# Antibody Fv substitutions against archaeal ribosomal protein eL33

The target is archaeal large ribosomal subunit protein eL33: MEGTIVNFRRNSTGQRTNHLIITVKDVDNKEKASKLVGKKVTYNTGKKDMIGKVNAIHGNKGAVRAVFETGLPGQCLGKKVKVDKIETFLY

The starting Fv, numbered sequentially along each chain (H: heavy, L: light, target residues unprefixed), is: VH: EVQLVESGGGLVQPGGSLRLSCAASGYTSDDYFMNWVRQAPGKGLEWVGRIAMDDGVTQYSGKFKGRFTISADTSKNTAYLQMNSLRAEDTAVYYCARSDLLSIYQNLVWGQGTLVTVSS VL: DIQMTQSPSSLSASVGDRVTITCRSSQSLFFFKGKYDLEWYQQKPGKAPKLLIYKASSLESGVPSRFSGSGSGTDFTLTISSLQPEDFATYYCFQGDSLPYTFGQGTKVEIK

Folding the sequences together gives this model.
């Protein structure tokens, strides 16, 4: 399924570039969002895949929080991500 | 260096209620989950649920949903476990355990536990 | 829910022995490129659990190098290369991949 990066998550000490708020197509409430917790999130930079995981819901309108292994560049804002739990097998 | 101290355990009769507290010290950020994990005497570890300390969002193991409620007072860096309709099988040591919101991995850091005994 | 099954439930061994504990998950813990949300915890009597291994194979800071983790997919192993008296404990595997999080039932290691 497809998501859009809408913001970096801010905490009490500043902005965290590896912690993002993501909206997901057709996910518009808490109940639908809760089913996404644990799913893999992939942002393709054009050169490599950056991998994260949905770690919590965000707000009441279907947004989720995702944490990435490494911080994402600011250019990621407004870009698309893939949200899924399907393992990719390489042959 | 983060320290976690559970409190509020004790003896309670079946059908009773109890609120446990978990106070975190030595930590200045709200970028964590506080998890509750229990261990019945002589038994293994069982995850109860967690709360995100930054916005209060909770998740529970389905076994405990409806009877146990997790909450937090972020101004005190304290999480709570409200337990209602207690049964003898709820007798356990209850641990709080911190995990990092900014990590994919849990890497739990544990408190020392508080004993809850549910007995007539 | 992901079920975590450890083997053996208990074992008895001598100081210096190589000890192997296995953990099987009811579904793959694969995250990305050989990375797994599988952790190992040690619990001594009367104490809280302590993290030993995360990412299935990464050693936590301060943990002796005789501890190692391996495995992939659904099958994981904790190895103690040369058992020491202080390793008398119960060991738990833990999956942090999917809610609800779950532990294995534990493996009690006793020193002869």
């Amino acid at each position: 399924m497809e998501g859009t990066i809408v913001n970096f998550r801010r905490n009490s000490t500043g902005q965290r570039t590896n912690h993002l708020i993501i909206t997901v197509k057709d996910v518009d409430n808490k109940e639908k969002a809760s089913k996404l917790v644990g799913k893999k999130v992939t942002y393709n930079t054009g050169k490599k895949d950056m991998i994260g995981k949905v770690n919590a819901i965000h707000g009441n309108k279907g947004a989720v929080r995702a944490v990435f292994e490494t911080g994402l560049p600011g250019q990621c804002l407004g870009k698309k991500v893939k949200v899924d739990k399907i393992e990719t097998f390489l042959y | 260096e983060v320290q976690l101290v559970e409190s509020g355990g004790g003896l309670v009769q079946p059908g009773g209620s109890l609120r446990l507290s978990c106070a975190a010290s030595g930590y200045t950020s709200d970028d964590y989950f506080m998890n509750w994990v229990r261990q019945a005497p002589g038994k293994g570890l069982e995850w109860v649920g967690r709360i995100a300390m930054d916005d209060g969002v909770t998740q529970y193991s389905g076994k405990f949903k409806g009877r146990f409620t997790i909450s937090a007072d972020t101004s005190k860096n304290t999480a709570y476990l409200q337990m209602n309709s207690l049964r003898a099988e709820d007798t356990a040591v209850y641990y709080c355990a911190r995990s990092d919101l900014l990590s994919i991995y849990q890497n739990l850091v544990w408190g020392q536990g508080t004993l809850v005994t549910v007995s007539s | 829910d992901i079920q975590m099954t450890q083997s053996p439930s208990s074992l008895s061994a001598s100081v210096g022995d190589r000890v192997t504990i296995t953990c099987r998950s009811s579904q793959s813990l694969f995250f990305f490129k050989g990375k797994y949300d599988l952790e190992w915890y040690q619990q001594k009597p009367g104490k809280a659990p302590k993290l030993l291994i995360y990412k299935a194979s990464s050693l936590e800071s301060g943990v002796p190098s005789r501890f190692s983790g391996s495995g992939s997919g659904t099958d994981f192993t904790l190895t103690i290369s040369s058992l020491q008296p202080e390793d008398f404990a119960t060991y738990y595997c833990f999956q942090g991949d999917s809610l609800p999080y779950t532990f294995g039932q534990g493996t009690k290691v006793e020193i002869k």

Every structure and binding effect described here is calculated, and none is measured.

## The light-chain loops and CDR-H3

The first mutant pairs L:F31K with L:L99I, and it is predicted to bind worse than the starting sequence. In the parent sequence, L:F31 of CDR-L1 lies against the I51, G52 and K53 stretch of a target strand, while L:L99 of CDR-L3 rests on V37. The mutant cannot be placed reliably on the target. Trading a flat ring for a positive charge beside K53 is a plausible cause, though the branched isoleucine may also fit poorly.

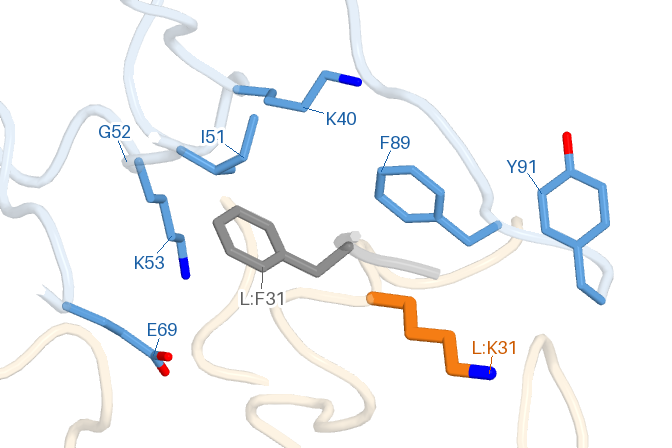
L:F31K near target I51, G52 and K53, with the old side chain in gray, the new one in orange and target residues in blue. Here and below, any dashes link polar atoms that lie close in one sampled model; the text goes by what most predictions agree on, which may be fewer bonds.

With H:Y105W, predicted affinity rises, and this mutant becomes the parent sequence. The CDR-H3 tyrosine only grazes E69, and the tryptophan makes no persistent contact with the target. The larger ring might support the loop's conformation, but the contacts do not explain the gain.

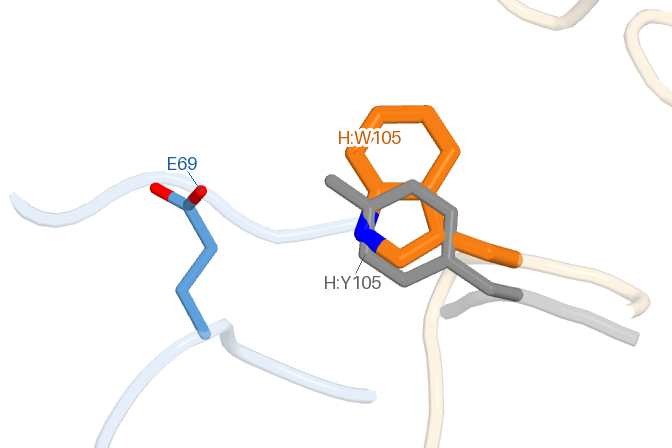
H:Y105W shown with target E69.

H:L101A, also in CDR-H3, is disfavored by the calculation. Alanine keeps the backbone hydrogen bond to N55 but is too short to reach H19 and R65 as leucine does. The light chain changes too: L:F30 settles against K40 and K53, while L:F31 loses I51 and K53 and L:K35 loses its salt bridge to E69. The leucine side chain seems to help seat this parent sequence, so it stays.

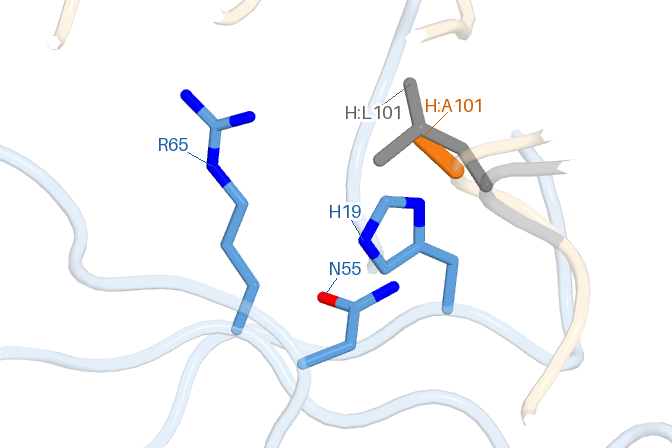
H:L101A with target H19, N55 and R65.

## CDR-H1, CDR-H2 and the light-chain contacts

Combining H:S29E, H:D30N and L:F31K gives a mutant that is predicted to bind much worse. No dependable binding pose emerges. The two CDR-H1 residues only brush N11 in the parent sequence, whereas L:F31 covers K40, I51, G52 and K53. Lysine between two target lysines is the likeliest problem, although the CDR-H1 substitutions cannot be cleared.

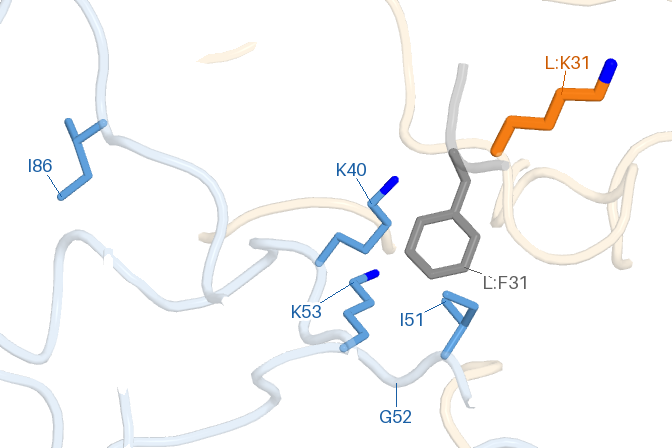
L:F31K with target K40, I51, G52 and K53.

Predicted affinity falls sharply with H:D55R alone. This CDR-H2 aspartate forms a salt bridge with R65, and with arginine in its place the complex has no well-defined pose. The reversal removes an attraction and brings positive charge toward R9 and R65, so repulsion is the natural inference.

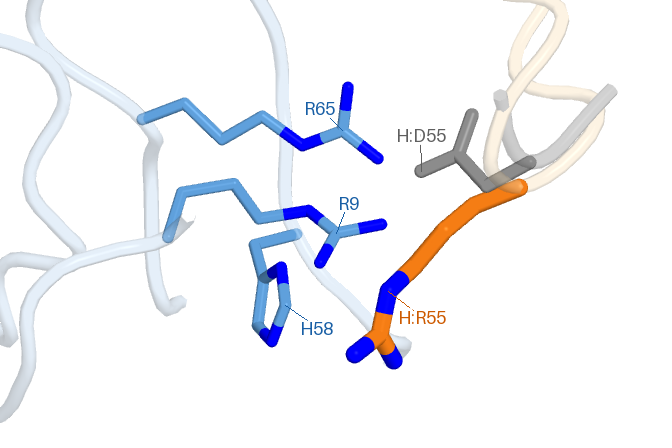
H:D55R with target R9, H58 and R65.

The triple substitution L:F32V, L:D37V and L:D97L is predicted to bind worse. Valine at L:32 retains the contact with I51 and adds E69, and L:97 stays at the fringe of G38 and K53 as either residue. The clearest loss is at L:37, where the salt bridge to K53 disappears and valine finds no lasting partner. That lost charge pair may account for the result, but it is not tested separately.

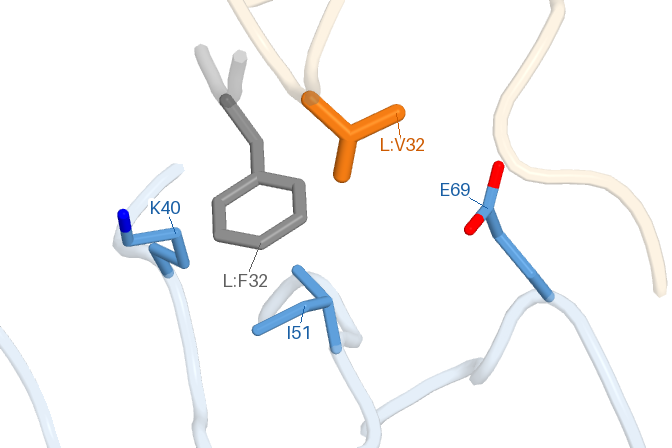
L:F32V with target K40, I51 and E69.

The calculation disfavors H:D31F together with H:A52P. In CDR-H1, H:D31 hydrogen-bonds to N11 and forms a salt bridge with R16; phenylalanine replaces these with packing against R10 and N11. Position H:52 in CDR-H2 hardly reaches R65 before or after. The Fv shifts, bringing H:V57 onto G59, H:Q59 onto I57 and L:F30 onto K40, while H:L102 leaves R16 and L:F31 leaves I51 and K53. The new contacts apparently do not repay the losses.

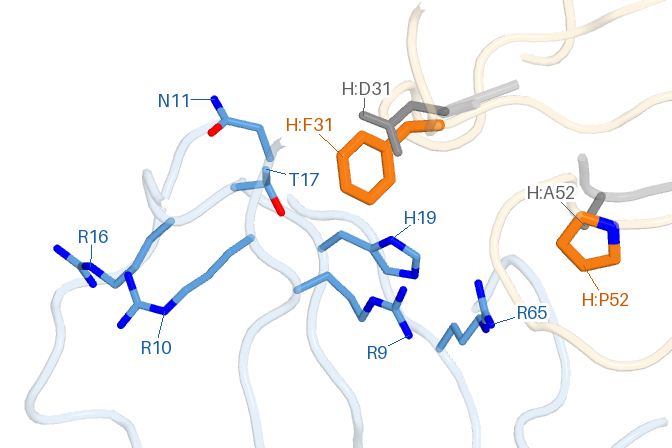
H:D31F and H:A52P with target R9, R10, N11, R16 and R65.

When H:D31F is paired with H:I104L, predicted affinity falls. The phenylalanine again exchanges polar bonds for packing on R10 and N11. In CDR-H3, leucine extends the isoleucine's contacts with K53 and E69 to G52 and V67, and adds a backbone hydrogen bond to K53. The pose moves as well: L:F30 meets K40 and K53 and L:K33 pairs with E69, but H:L102 loses R16 and L:F31 loses I51 and K53. The paired result cannot tell us what the leucine contributes.

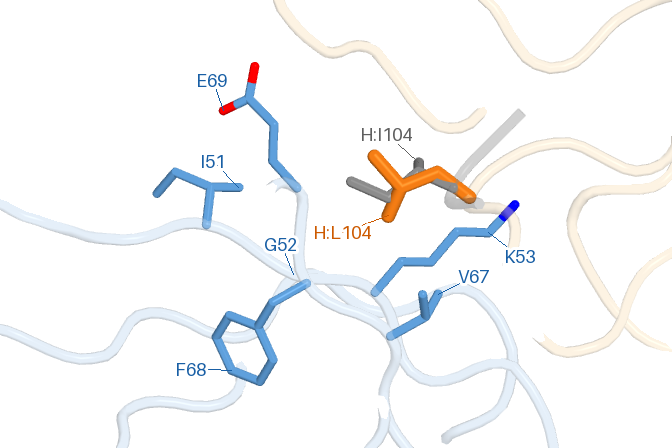
H:I104L with target G52, K53, V67 and E69.

On its own, H:D31F is predicted to bind worse. The ring lies against R10, N11 and T17, but the N11 hydrogen bond and R16 salt bridge are gone, as is the packing of H:L102 on R16. In this parent sequence, a carboxylate appears to suit the polar, positively charged target loop better than a ring does.

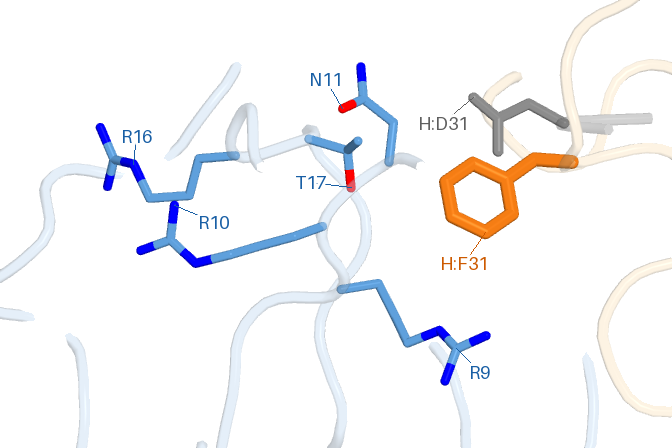
H:D31F with target R10, N11, R16 and T17.

H:D55E preserves the negative charge, yet predicted affinity drops. The longer glutamate packs against and forms salt bridges with both R9 and R65, and it hydrogen-bonds to target H58. Across the interface, however, L:F31 loses I51 and K53 and L:K35 loses E69, while L:F30 picks up K40 and K53. The extra methylene may change how the Fv sits, so richer local contacts need not improve the whole complex.

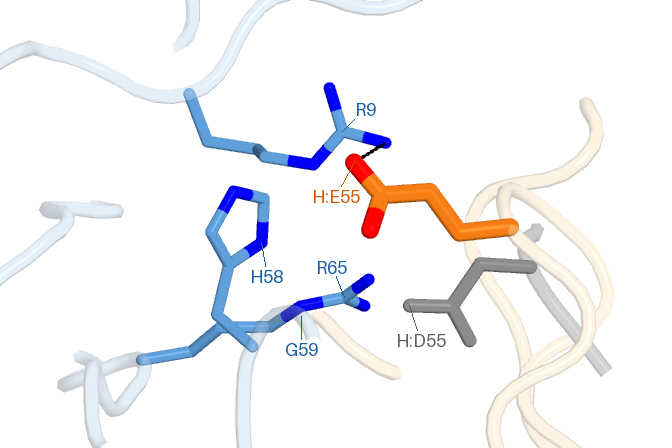
H:D55E with target R9, H58 and R65.

A mutant carrying H:F33Q, H:L101E and L:K35N is strongly disfavored by the calculation. In the parent sequence, H:F33 lightly touches N55, A56 and R65, H:L101 packs against H19 and R65, and L:K35 pairs with E69. The mutant has no trustworthy pose. Making two hydrophobic side chains polar while removing a salt bridge could well explain this, but the blame cannot be divided among them.

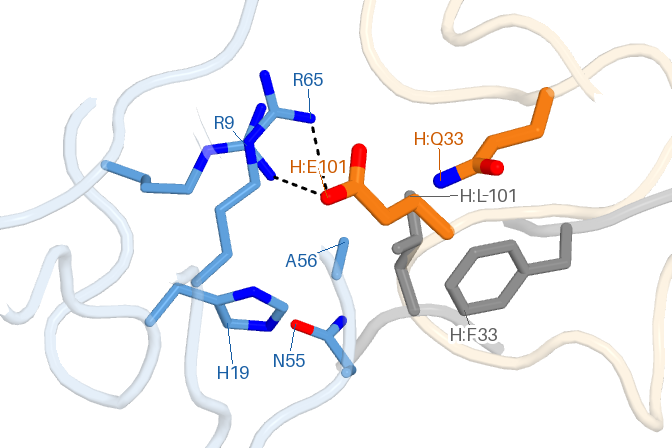
H:L101E and H:F33Q with target H19, N55, A56 and R65.

## CDR-H3 and CDR-L3 around K53

H:I104L with L:D97S is predicted to bind much better, and both substitutions enter the parent sequence. Leucine again adds G52, V67 and the K53 backbone hydrogen bond to the existing contacts with K53 and E69. Because it branches farther from the backbone than isoleucine, it may let the loop lie closer to the strand.

L:D97 pairs with K53 in the starting design but by now only skims G38 and K53, and serine similarly skims V37 and G38. L:F32 gains K40, while L:G96 loses a backbone hydrogen bond to K53. The leucine has the more visible effect, but neither substitution is tested alone.

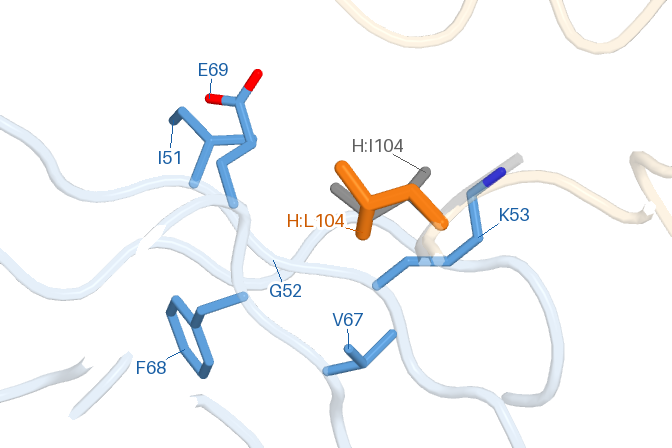
H:I104L against target G52, K53, V67 and E69.

## The heavy-chain loops and the rim of the site

Retested in the new parent sequence, H:D31F is disfavored by the calculation. Here the aspartate has no stable target contact to give up, and phenylalanine gains packing on R10 and N11. A lost salt bridge therefore cannot be the whole story at this position, and the contacts leave the decline unexplained.

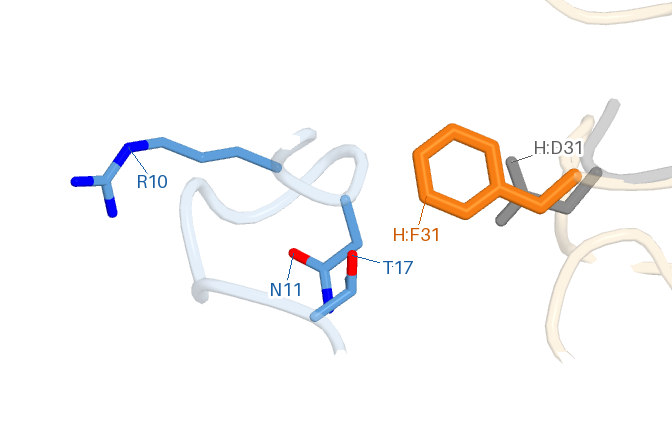
H:D31F with target R10, N11 and T17.

For H:D31F, H:D55R and H:L101A together, predicted affinity falls steeply. H:F31 lies on R9 and R10, H:A101 keeps the backbone bond to N55, H:D30 gains N11 and S12, and H:F33 gains N55. Arginine at H:55 still touches R65, but the salt bridge gives way to like charges close to both R9 and R65. That repulsion probably outweighs the added packing.

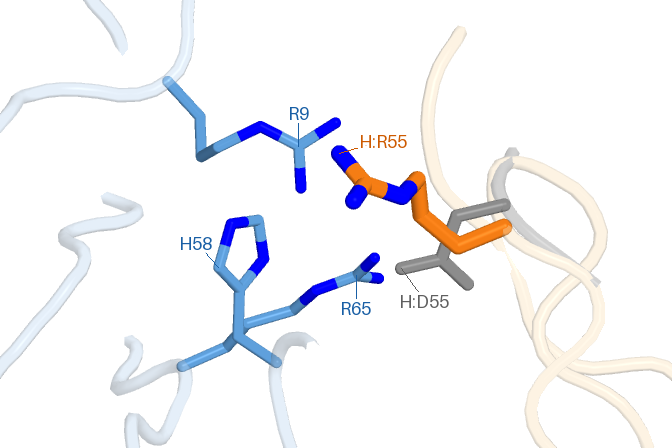
H:D55R with target R9, H58 and R65.

The mutant with H:R50Y, L:F31Y and L:L99F is predicted to bind far worse. It alters the CDR-H2 arginine that hydrogen-bonds to the N55 backbone, the ring covering K40, I51 and K53, and the leucine on V37. No convincing pose results. Tyrosine may be unable to reproduce the arginine's bond, and the added hydroxyl or bulk may crowd the light-chain sites, but these possibilities remain unresolved.

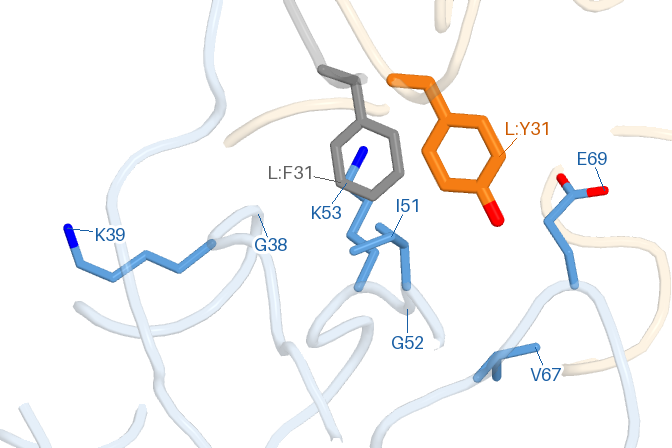
L:F31Y with target I51, G52 and K53.

H:D31F plus H:D55R is heavily disfavored by the calculation. Phenylalanine packs on R10 and N11, while the new arginine loses the salt bridge, lies against R65 and approaches the positive charge of R9. Since H:D31F alone costs less in this same parent sequence, the charge reversal appears to deepen the loss.

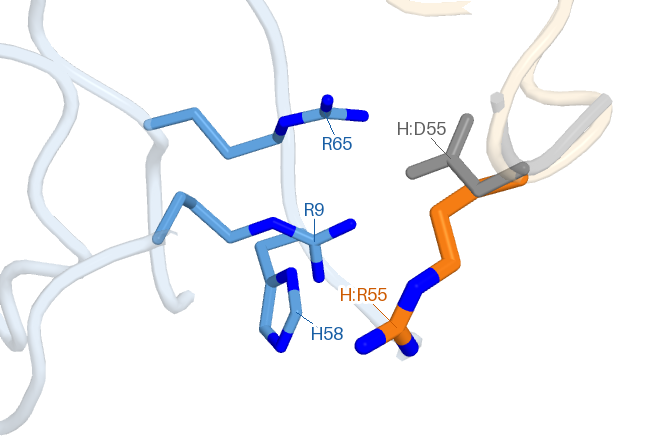
H:D55R beside target R9, H58 and R65.

With H:D31F, H:A52P and H:L101A combined, predicted affinity rises, and all three are carried forward. H:F31 packs on R9, R10 and T17, where the aspartate holds no lasting contact, and H:P52 remains marginal to R65. At H:101, leucine in this parent sequence makes only the backbone bond to N55, which alanine preserves. H:D30 gains N11 and H:F33 gains N55.

Shortening H:101 may now cost little and make room for CDR-H1, while proline may restrain CDR-H2. Each substitution appears earlier in a disfavored mutant, so the gain belongs to the combination in this background.

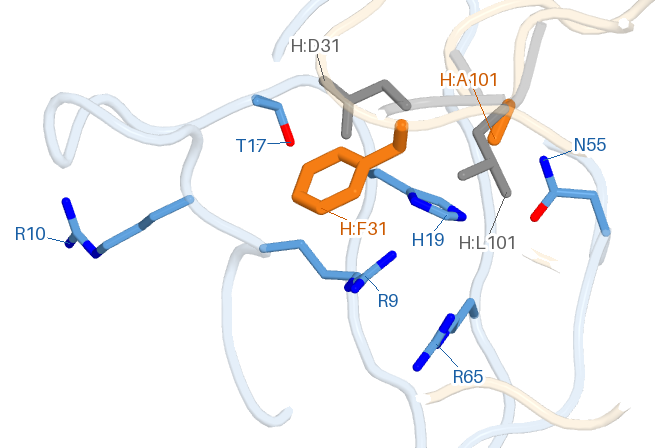
H:D31F and H:L101A with target R9, R10, T17, H19 and N55.

## The whole interface

The best design carries H:D31F, H:A52P, H:L101A, H:I104L, H:Y105W and L:D97S. It has a confidently modelled interface and is predicted to bind much better than the starting Fv.

Its sequence is: VH: EVQLVESGGGLVQPGGSLRLSCAASGYTSDFYFMNWVRQAPGKGLEWVGRIPMDDGVTQYSGKFKGRFTISADTSKNTAYLQMNSLRAEDTAVYYCARSDALSLWQNLVWGQGTLVTVSS VL: DIQMTQSPSSLSASVGDRVTITCRSSQSLFFFKGKYDLEWYQQKPGKAPKLLIYKASSLESGVPSRFSGSGSGTDFTLTISSLQPEDFATYYCFQGSSLPYTFGQGTKVEIK

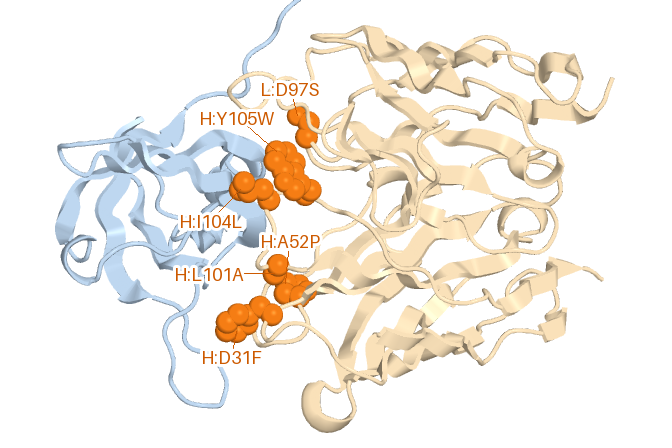
The final complex, with the target in pale blue, the binder in pale orange and side chains that differ from the start as orange spheres.

Against eL33, the predictions favor acidic side chains facing R9 and R65, supplied by H:D54 and H:D55. Aspartate is preferred to glutamate at H:55, and arginine there is strongly disfavored.

Along the I51 to K53 stretch and neighboring K40, V67 and E69, the favored designs combine hydrophobic packing with complementary charges. L:F31, L:F32 and H:L104 provide the packing, while L:D37 pairs with K53 and L:K35 with E69. Nearby, L:L99 covers V37. Every mutant that replaces L:F31 loses a reliable pose, although each also carries other substitutions.

In the middle of the site, H:R50 and the H:101 backbone hydrogen-bond to N55, H:L102 engages N18 and H19, H:F33 covers N55 and A56, and H:V57 meets I57. Phenylalanine at H:31 and alanine at H:101 are favored only in the final combination with H:P52, and tryptophan is favored at H:105 without steady target contact.

The predictions argue against placing positive charge beside the target's arginines and lysines, stripping out established salt bridges, or judging a substitution by its local contacts alone.